Student: What is the target?

Tutor: It is a BRCT domain from DNA ligase 4 of the yeast Yarrowia lipolytica, an enzyme that seals double-strand breaks in DNA.

Student: The binder is an antibody Fv, and I have both sequences here.

Target: RPTSVFKATSFAVLSDMSSPRYMSKAAVENLIKKHGGTVFQTVEGPHTIPVADTRTIKVQALTKRVHGVDVIRPNWLLDCINEEKLVALEPRNL

Starting design: VH: QVQLQQSGSEMARPGASVKLPCKASGDTSFTKWFHWVKQRHGHGPEWIGNILPLVEFINYAEKFKNKVTLTVDRSSRTVYMHLSRLTSEDSAVYYCTRGNNNGAMGYWGQGTSLTVSS VL: DILMTQTPLSLPVSLGDQASISCRSSQNLVGSDGTILLEWYLQRPGQSPKLLIYKASNRASGVPDRFSGSGSGTDFTLKISRVEAEDLGIYYCFQSLQYPATFGGGTKLEIK

Structure prediction before any mutation:
């Protein structure tokens, strides 16, 4: 069941919602780690993929600081796990 | 494009348990949240809980936590709601729904009518 | 739990009338990013609910432009500019900001 699909891939989860629509930050982080990824609490450089389901204060600060950065929704992580490979980004993932 | 197939009617006696299926068809349906909604005759709907089937992440409304168990069979693409210790209060239509790309419950099954009677 | 209160309980109309339905939440439905987690559903007689509006004001796919949603904070409104027969049924507002997600009590749109 666990895959290694996120091997050598680093993420920072920038949203935390206790809501029926979203996985919590802890749940998303655990999912990333379970599938071989590395988690940081902040964007640690150009190779850290920012992940959020909502435009939190952290997301807003990041997008003001880093021009053109794409913040990825957790649904992309699920797509990758389902396909057992990193899949192309589509508009629904942003 | 996404279809949620539920059983039409279920009958049970008080004290029994029942397992309500929701069979999904369509692309990527197991990467989205499935929700269950209870609606007693003459009443508004109540959200019961949800499951993210690919990873089996499950949430319950506190009211239903000791009544309901959500499970999934990935091979049959079916989400199940288990109801235990049935009483007449459990007689209702139970809807299975799935989130769309906007996160809202855009897809609804036709509902299962559960009747609990002695 | 967030209480969702709808008014009126019953809204009798003639076809072609404008209709306005109110929903009030016991807590602010605006998340930290400004997203409003308020939806509207229509349940026609004998049918499953159908999504009409998400994020307070966005029409779901296939929903006619005579439906419009508005509001922020705790006060929300659904308007139908020209009621048609297919619009009759019970309208529910719904929040998904907090567990448990909750529905309003409903507003029945019916012919007077």
């Amino acid at each position: 069941r666990p895959t290694s699909v996120f091997k050598a891939t680093s993420f920072a989860v920038l949203s935390d919602m206790s809501s029926p629509r979203y996985m919590s930050k802890a749940a998303v982080e655990n999912l990333i780690k379970k599938h071989g990824g590395t988690v940081f609490q902040t964007v640690e450089g150009p190779h850290t993929i920012p992940v959020a389901d909502t435009r939190t204060i952290k997301v807003q600060a990041l997008t003001k600081r880093v021009h053109g950065v794409d913040v990825i929704r957790p649904n992309w992580l699920l797509d990758c796990i389902n396909e057992e490979k990193l899949v192309a980004l589509e508009p629904r993932n942003l | 494009q996404v279809q949620l197939q539920q059983s039409g009617s279920e009958m049970a006696r008080p004290g029994a348990s029942v397992k309500l299926p929701c069979k999904a068809s369509g692309d990527t349906s197991f990467t989205k949240w499935f929700h269950w909604v209870k609606q007693r005759h003459g009443h508004g709907p109540e959200w019961i809980g949800n499951i993210l089937p690919l990873v089996e992440f499950i949430n319950y409304a506190e009211k239903f936590k000791n009544k309901v168990t959500l499970t999934v069979d990935r091979s049959s693409r079916t989400v199940y709601m288990h109801l235990s210790r049935l009483t007449s209060e459990d007689s209702a239509v139970y809807y299975c729904t799935r989130g769309n790309n906007n996160g809202a419950m855009g897809y609804w099954g036709q509902g299962t009518s559960l009747t609990v009677s002695s | 739990d967030i209480l969702m209160t709808q008014t009126p309980l019953s809204l009798p109309v003639s076809l072609g009338d404008q209709a306005s339905i109110s929903c009030r939440s016991s807590q602010n439905l605006v998340g930290s990013d400004g997203t409003i987690l308020l939806e509207w559903y229509l349940q026609r007689p004998g049918q499953s609910p159908k999504l009409l509006i998400y994020k307070a004001s966005n029409r779901a796919s296939g929903v006619p432009d005579r439906f419009s949603g508005s509001g922020s904070g705790t006060d929300f409104t659904l308007k139908i500019s020209r009621v048609e027969a297919e619009d009759l049924g019970i309208y529910y507002c719904f929040q998904s900001l907090q567990y448990p997600a909750t529905f309003g009590g409903g507003t029945k749109l019916e012919i007077k």

Where is the site?

Tutor: It spans the loop from Ser18 to Met23, further loop residues Thr54, Arg55 and Arg73, and helical residues including Leu31, Leu78, Ile81, Asn82 and Arg92. Target residues have no prefix, while H: and L: mark the heavy and light chains, each numbered sequentially. All structures and binding outcomes here are computed, not measured. Each candidate is built on and compared with the template, the best design so far.

Student: How does H:T31Y/H:F57W/H:G103L/L:L97E fare?

Tutor: It is a far poorer predicted binder, so the starting design stays. In the template, H:Thr31 rests on Leu78 and Asn82, H:Phe57 lies against Met23 and Ala27, H:Gly103 hydrogen-bonds to Arg21 through its backbone, and L:Leu97 grazes the Ser18 loop. The candidate has no reliable pose. Crowding by larger side chains is plausible, but no single edit can be blamed.

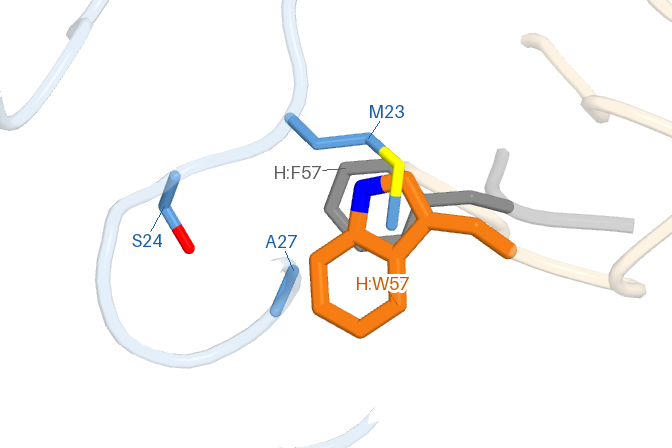
H:F57W beside Met23, Ser24 and Ala27, with the old side chain gray, the new one orange and target residues blue. Dashes in these pictures mark polar contacts in a single prediction; the text goes by what most predictions agree on, which may be fewer bonds.

Student: What about H:W33Y/L:T35I?

Tutor: This is a better predicted binder and becomes the template. H:Trp33, in CDR-H1, hydrogen-bonds to the backbone of Arg21, whereas the tyrosine only brushes Pro20, Arg21 and Met23. Neither residue at L:35 touches the target consistently. Contacts with Met23 and Ser19 are also lost elsewhere, so the interface doesn't explain the gain.

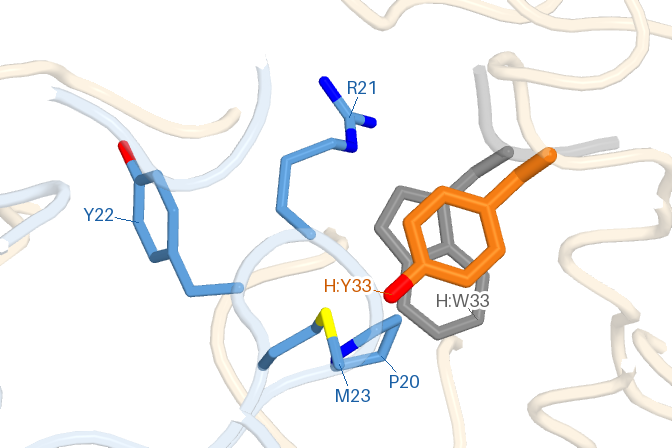
H:W33Y with Pro20, Arg21, Tyr22 and Met23.

Student: And L:E39Q?

Tutor: Predicted binding is far poorer, and the edit is dropped. L:Glu39, in CDR-L1, forms a salt bridge with Arg21. Glutamine has nearly the same shape but no charge, and with it no convincing pose emerges. That suggests the charge pairing anchors the complex.

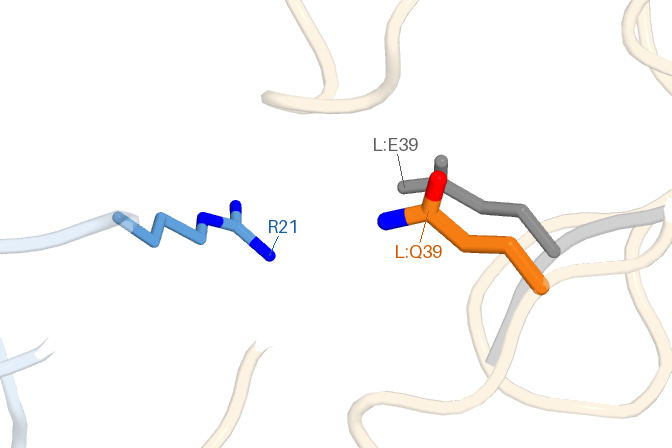
L:E39Q next to Arg21.

Student: What happens with H:L54I/L:L97K?

Tutor: The pair makes a far poorer predicted binder, leaving the template as it is. H:Leu54, in CDR-H2, nestles against Leu78, Ile81 and Asn82, while L:Leu97 skims Met17 through Pro20. The candidate's placement is too uncertain to read. Isoleucine's earlier branch may fit the helix badly, or L:97 may tolerate charge poorly, since the glutamate candidate also loses its pose.

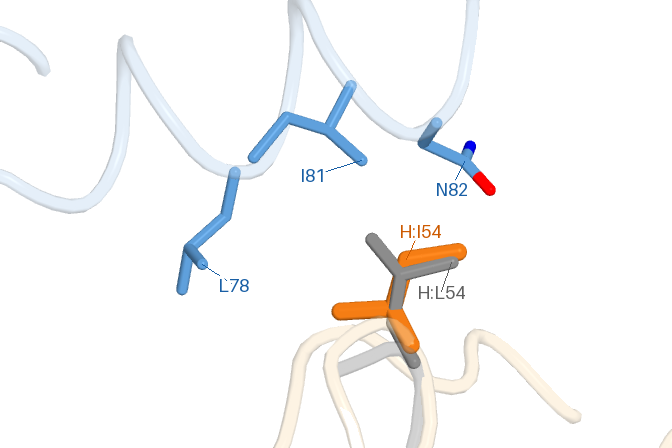
H:L54I against Leu78, Ile81 and Asn82.

Student: How about H:L52I?

Tutor: It is a better predicted binder, and we carry it forward. In this template H:Leu52, also in CDR-H2, leans on Leu78, while isoleucine reaches both Leu78 and Met23. The same nonpolar bulk, branched differently, seems to bridge helix and loop more snugly.

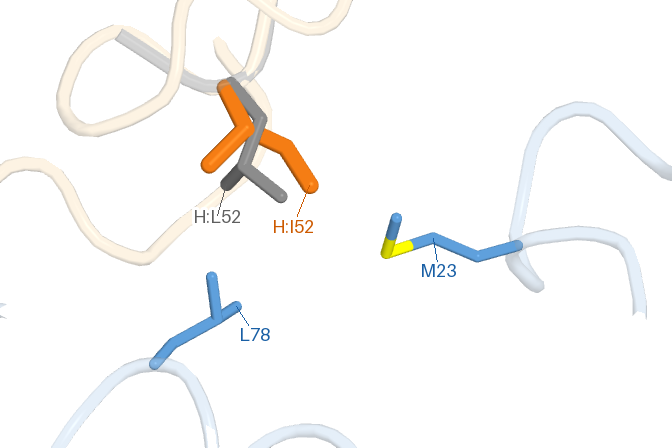
H:L52I with Met23 and Leu78.

Student: What comes of H:K32Y/H:N101E/H:G103P/L:Y99K?

Tutor: Together they give a better predicted binder and a new template. H:32 and H:101 go from having no stable contact to meeting Arg92, the tyrosine lightly and the glutamate more closely. H:Glu101 also hydrogen-bonds to Arg73 through its backbone. In CDR-H3, H:Pro103 trades glycine's backbone bond to Arg21 for packing against Arg21 and Tyr22. L:Lys99 keeps the Pro20 contact but gives up tyrosine's hold on Ser18 and Ser19. An acid near arginines and a stiffer loop could both help, though the credit belongs to the set.

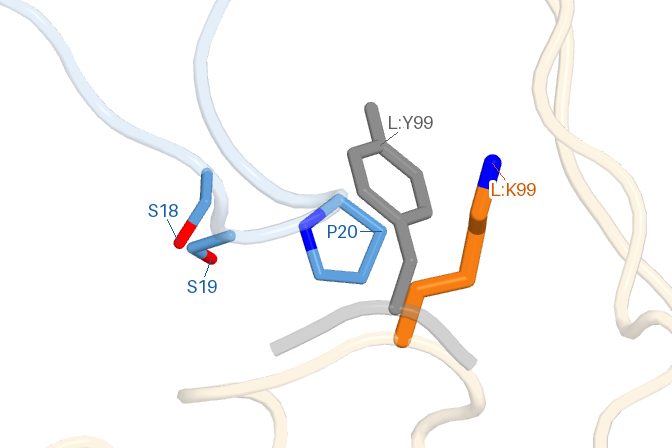
L:Y99K beside Ser18, Ser19 and Pro20.

Student: And H:A104Q/L:K99F?

Tutor: That one is a poorer predicted binder and is set aside. H:104 only grazes Arg21 either way. L:Phe99, in CDR-L3, adds Ser19 to the Pro20 contact, but H:Tyr33, H:His35 and H:Asn59 lose their packing on Tyr22, Arg21 and Pro20, respectively. The target loop may shift toward the light chain at the heavy chain's expense.

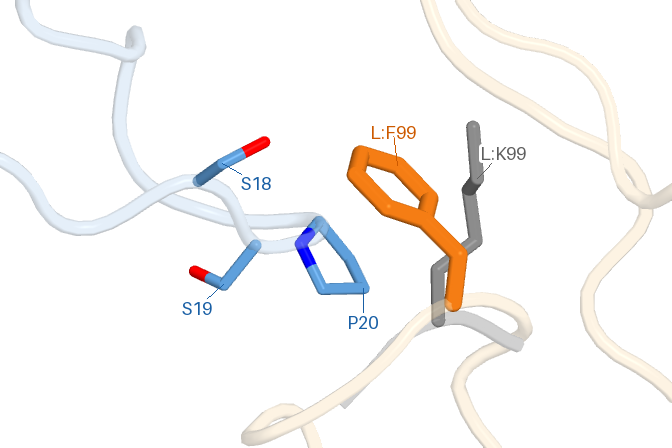
L:K99F with Ser18, Ser19 and Pro20.

Student: What does H:H35Y/H:L54G do?

Tutor: It yields a far poorer predicted binder, so neither edit is kept. H:Tyr35 retains histidine's packing on Arg21 and adds hydrogen bonds to Arg21 and the Pro20 backbone. Glycine, however, strips away H:Leu54's cover of Leu78 and Ile81 and hardly reaches Asn82. Lost nonpolar packing may outweigh the new bonds, although the tyrosine could itself be disruptive.

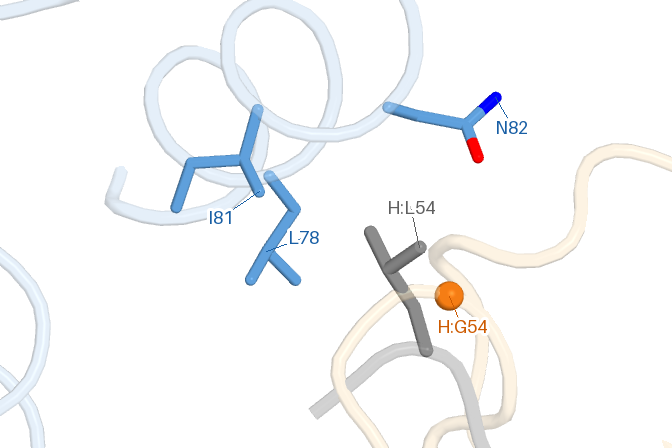
H:L54G near Leu78, Ile81 and Asn82.

Student: How does H:D27N/H:P103Q/L:D33L/L:E39W compare?

Tutor: It is a far poorer predicted binder, and the template stands. The edits replace H:Asp27, which brushes Asn82, H:Pro103 on Arg21 and Tyr22, L:Asp33, which hydrogen-bonds to Thr54, and L:Glu39. No dependable pose results. Losing the Arg21 salt bridge could be enough, given L:E39Q, but the others may contribute.

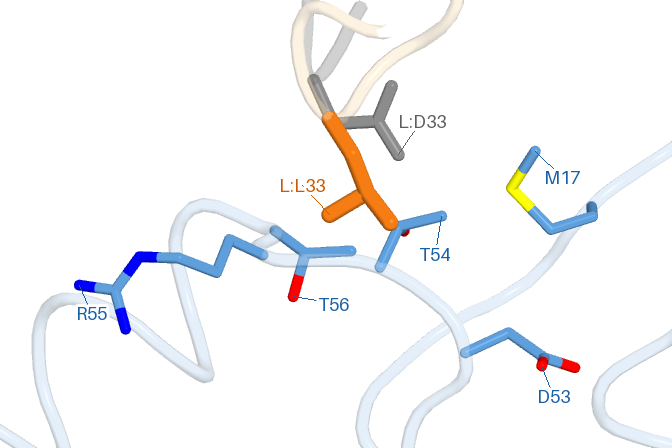
L:D33L, laid onto the template's pose, near Met17, Asp53, Thr54, Arg55 and Thr56.

Student: What about H:F57I?

Tutor: Here we get a better predicted binder, which takes over as template. H:Phe57, in CDR-H2, covers Met23 and Ala27, while isoleucine keeps just Met23. Nearby H:Val55 gains Ile81, though H:Glu101 loses its bond to Arg73. A smaller nonpolar side chain may let this loop settle against the helix, consistent with the poor showing of the tryptophan candidate.

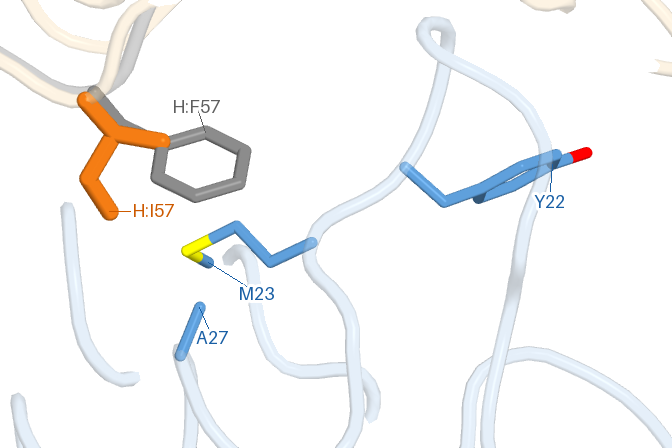
H:F57I beside Tyr22, Met23 and Ala27.

Student: And H:G99A/L:F94I?

Tutor: This too is a better predicted binder, and both edits stay. H:99, in CDR-H3, makes no lasting target contact before or after, and L:94 remains at the fringe of Arg21. Elsewhere, hydrogen bonds to Tyr22 and Arg21 disappear, as does H:Asn59's packing on Pro20. The contacts don't account for the gain, which might come from packing within the antibody.

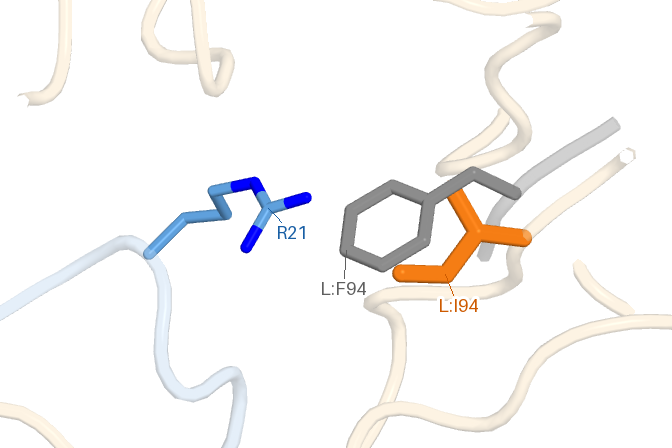
L:F94I near Arg21.

Student: What is the result of H:T28L/H:Y33M/L:D33H/L:K99E?

Tutor: A poorer predicted binder, so we keep the template. H:Met33 lies against Arg21 and Tyr22 as the tyrosine does, L:His33 adds Met17 to the Thr54 contact, and L:99 stays marginal. H:Leu28 loses threonine's faint touch on Asn82, and H:Ile57 comes off Met23. That last loss may matter, but it can't be traced to one edit.

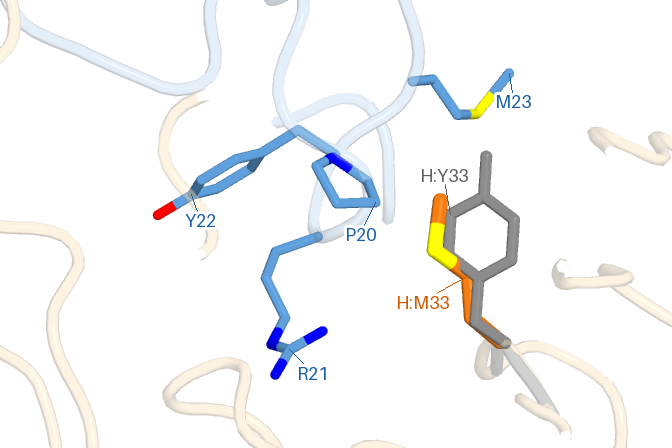
H:Y33M with Pro20, Arg21, Tyr22 and Met23.

Student: How about H:P103T?

Tutor: Alone, it makes a far poorer predicted binder and is rejected. Proline presses on Arg21 and Tyr22, whereas threonine has no consistent contact. The hydrogen bonds from H:Tyr32 to Arg92 and from L:Ser96 to Ser19 vanish too. Proline probably supplies both a compact surface and a suitable bend in CDR-H3. Glycine might allow a similar bend, while the leucine and glutamine candidates both fare badly.

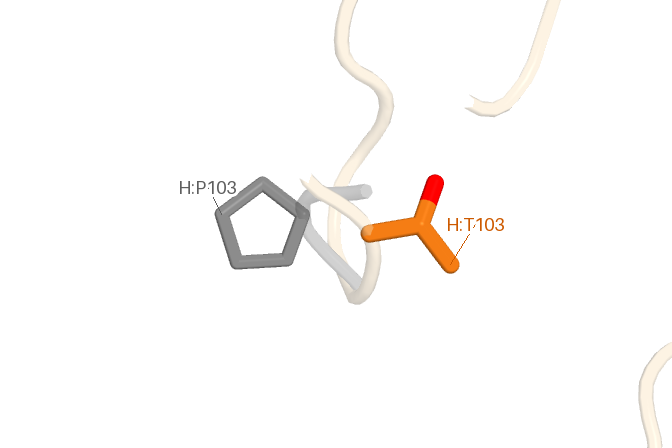
H:P103T, with the template laid onto the candidate's pose and no target residue close enough to be drawn.

Student: And L:Q98V?

Tutor: It is a comparable predicted binder, so the template is unchanged. The glutamine, in CDR-L3, skirts Ser18, Ser19 and Pro20, and valine skirts Ser18 and Pro20. Neither appears to contribute much.

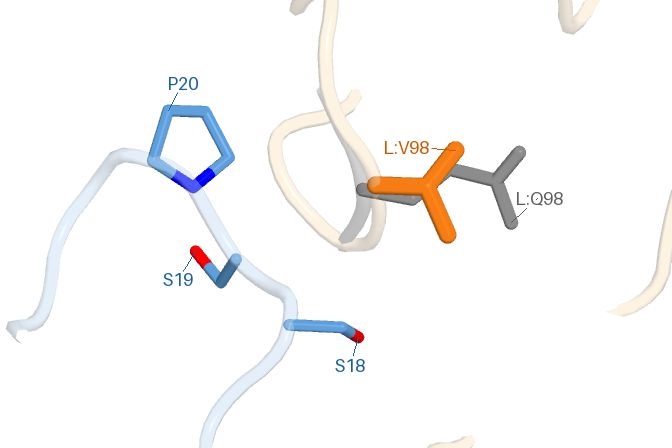
L:Q98V beside Ser18, Ser19 and Pro20.

Student: What does L:D33G give?

Tutor: Predicted binding is about the same, and the edit isn't adopted. L:Asp33, in CDR-L1, rests on Thr54, while glycine only brushes Thr54, Arg55 and Thr56. Neighbouring L:Ser32 gains packing on Met17 and hydrogen bonds to Thr54, which may compensate.

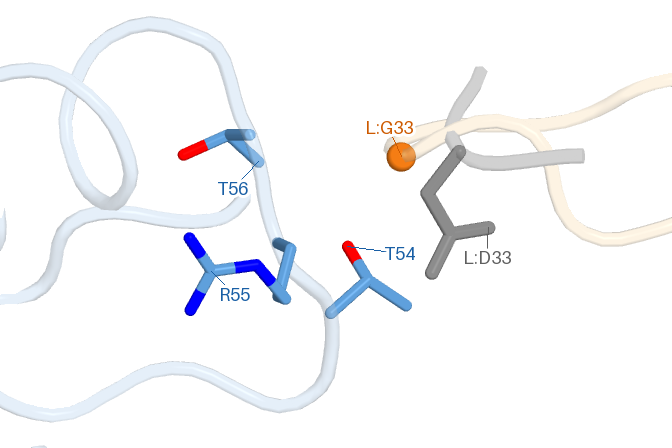
L:D33G near Thr54, Arg55 and Thr56.

Student: And H:T28D/H:E101A/L:S32A/L:D33L?

Tutor: The combination is a poorer predicted binder and is discarded. H:Ala101 gives up the packing and salt bridge that glutamate has with Arg92 in this template, and merely grazes Arg73. H:Asp28 turns a light touch on Asn82 into a hydrogen bond but sits near the like charge of Glu83. L:Leu33 adds Thr56 to the Thr54 contact, and L:32 stays out of steady contact. The two charge changes are plausible causes, though neither is isolated.

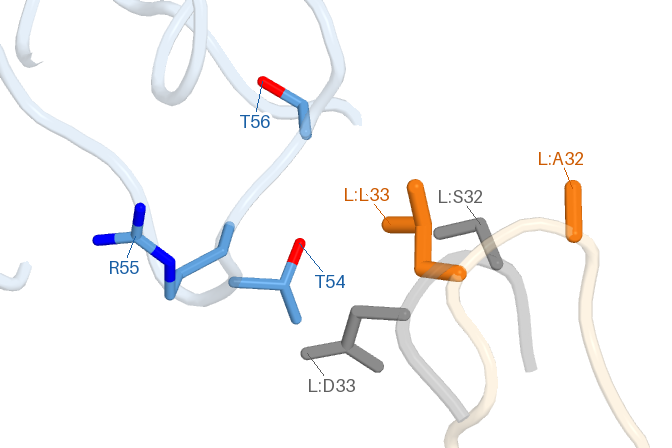
L:D33L/L:S32A with Thr54, Arg55 and Thr56.

Student: Which design comes out best overall?

Tutor: The template carrying H:K32Y/H:W33Y/H:L52I/H:F57I/H:G99A/H:N101E/H:G103P and L:T35I/L:F94I/L:Y99K. It is a far better predicted binder than the start, and its interface is modelled with confidence.

Final design: VH: QVQLQQSGSEMARPGASVKLPCKASGDTSFTYYFHWVKQRHGHGPEWIGNIIPLVEIINYAEKFKNKVTLTVDRSSRTVYMHLSRLTSEDSAVYYCTRANENPAMGYWGQGTSLTVSS VL: DILMTQTPLSLPVSLGDQASISCRSSQNLVGSDGIILLEWYLQRPGQSPKLLIYKASNRASGVPDRFSGSGSGTDFTLKISRVEAEDLGIYYCIQSLQKPATFGGGTKLEIK

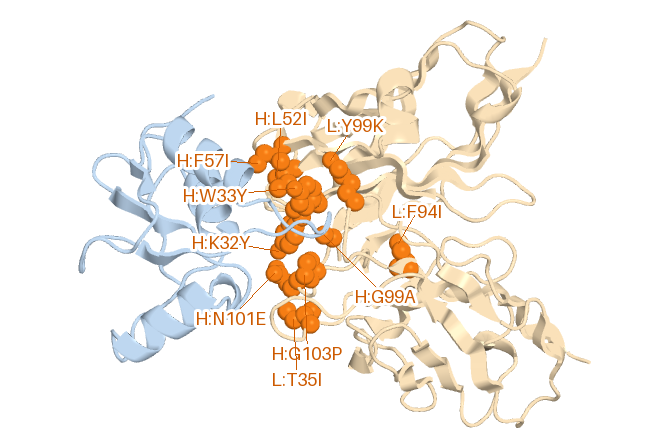
The whole final complex, with the target pale blue, the binder pale orange and side chains that differ from the start as orange spheres.

Student: So what does this target want from a binder?

Tutor: The predictions favor a close grip on the loop around Arg21, with an acid at L:39 for the salt bridge and proline at H:103 against Arg21 and Tyr22. Single edits support both. H:Tyr33, H:Trp47, H:Asn50 and L:Ser96 complete that grip, and L:Leu97 pairs its backbone with Ser19.

Over Met23, Leu31, Leu78 and Ile81, they favor medium-sized aliphatic side chains: isoleucine at H:52 and H:57, alongside the retained H:Leu54 and H:Val55. Arg92 appears to suit glutamate at H:101 and a hydrogen-bonding tyrosine at H:32, though that evidence comes from combined edits. L:33 and L:98 each tolerate the substitution tried there alone.

Avoid neutralizing L:39 or exchanging H:Pro103 for threonine. More tentatively, the predictions argue against changing H:Leu54, adding bulk at H:57, charging L:97 or placing an acid beside Glu83.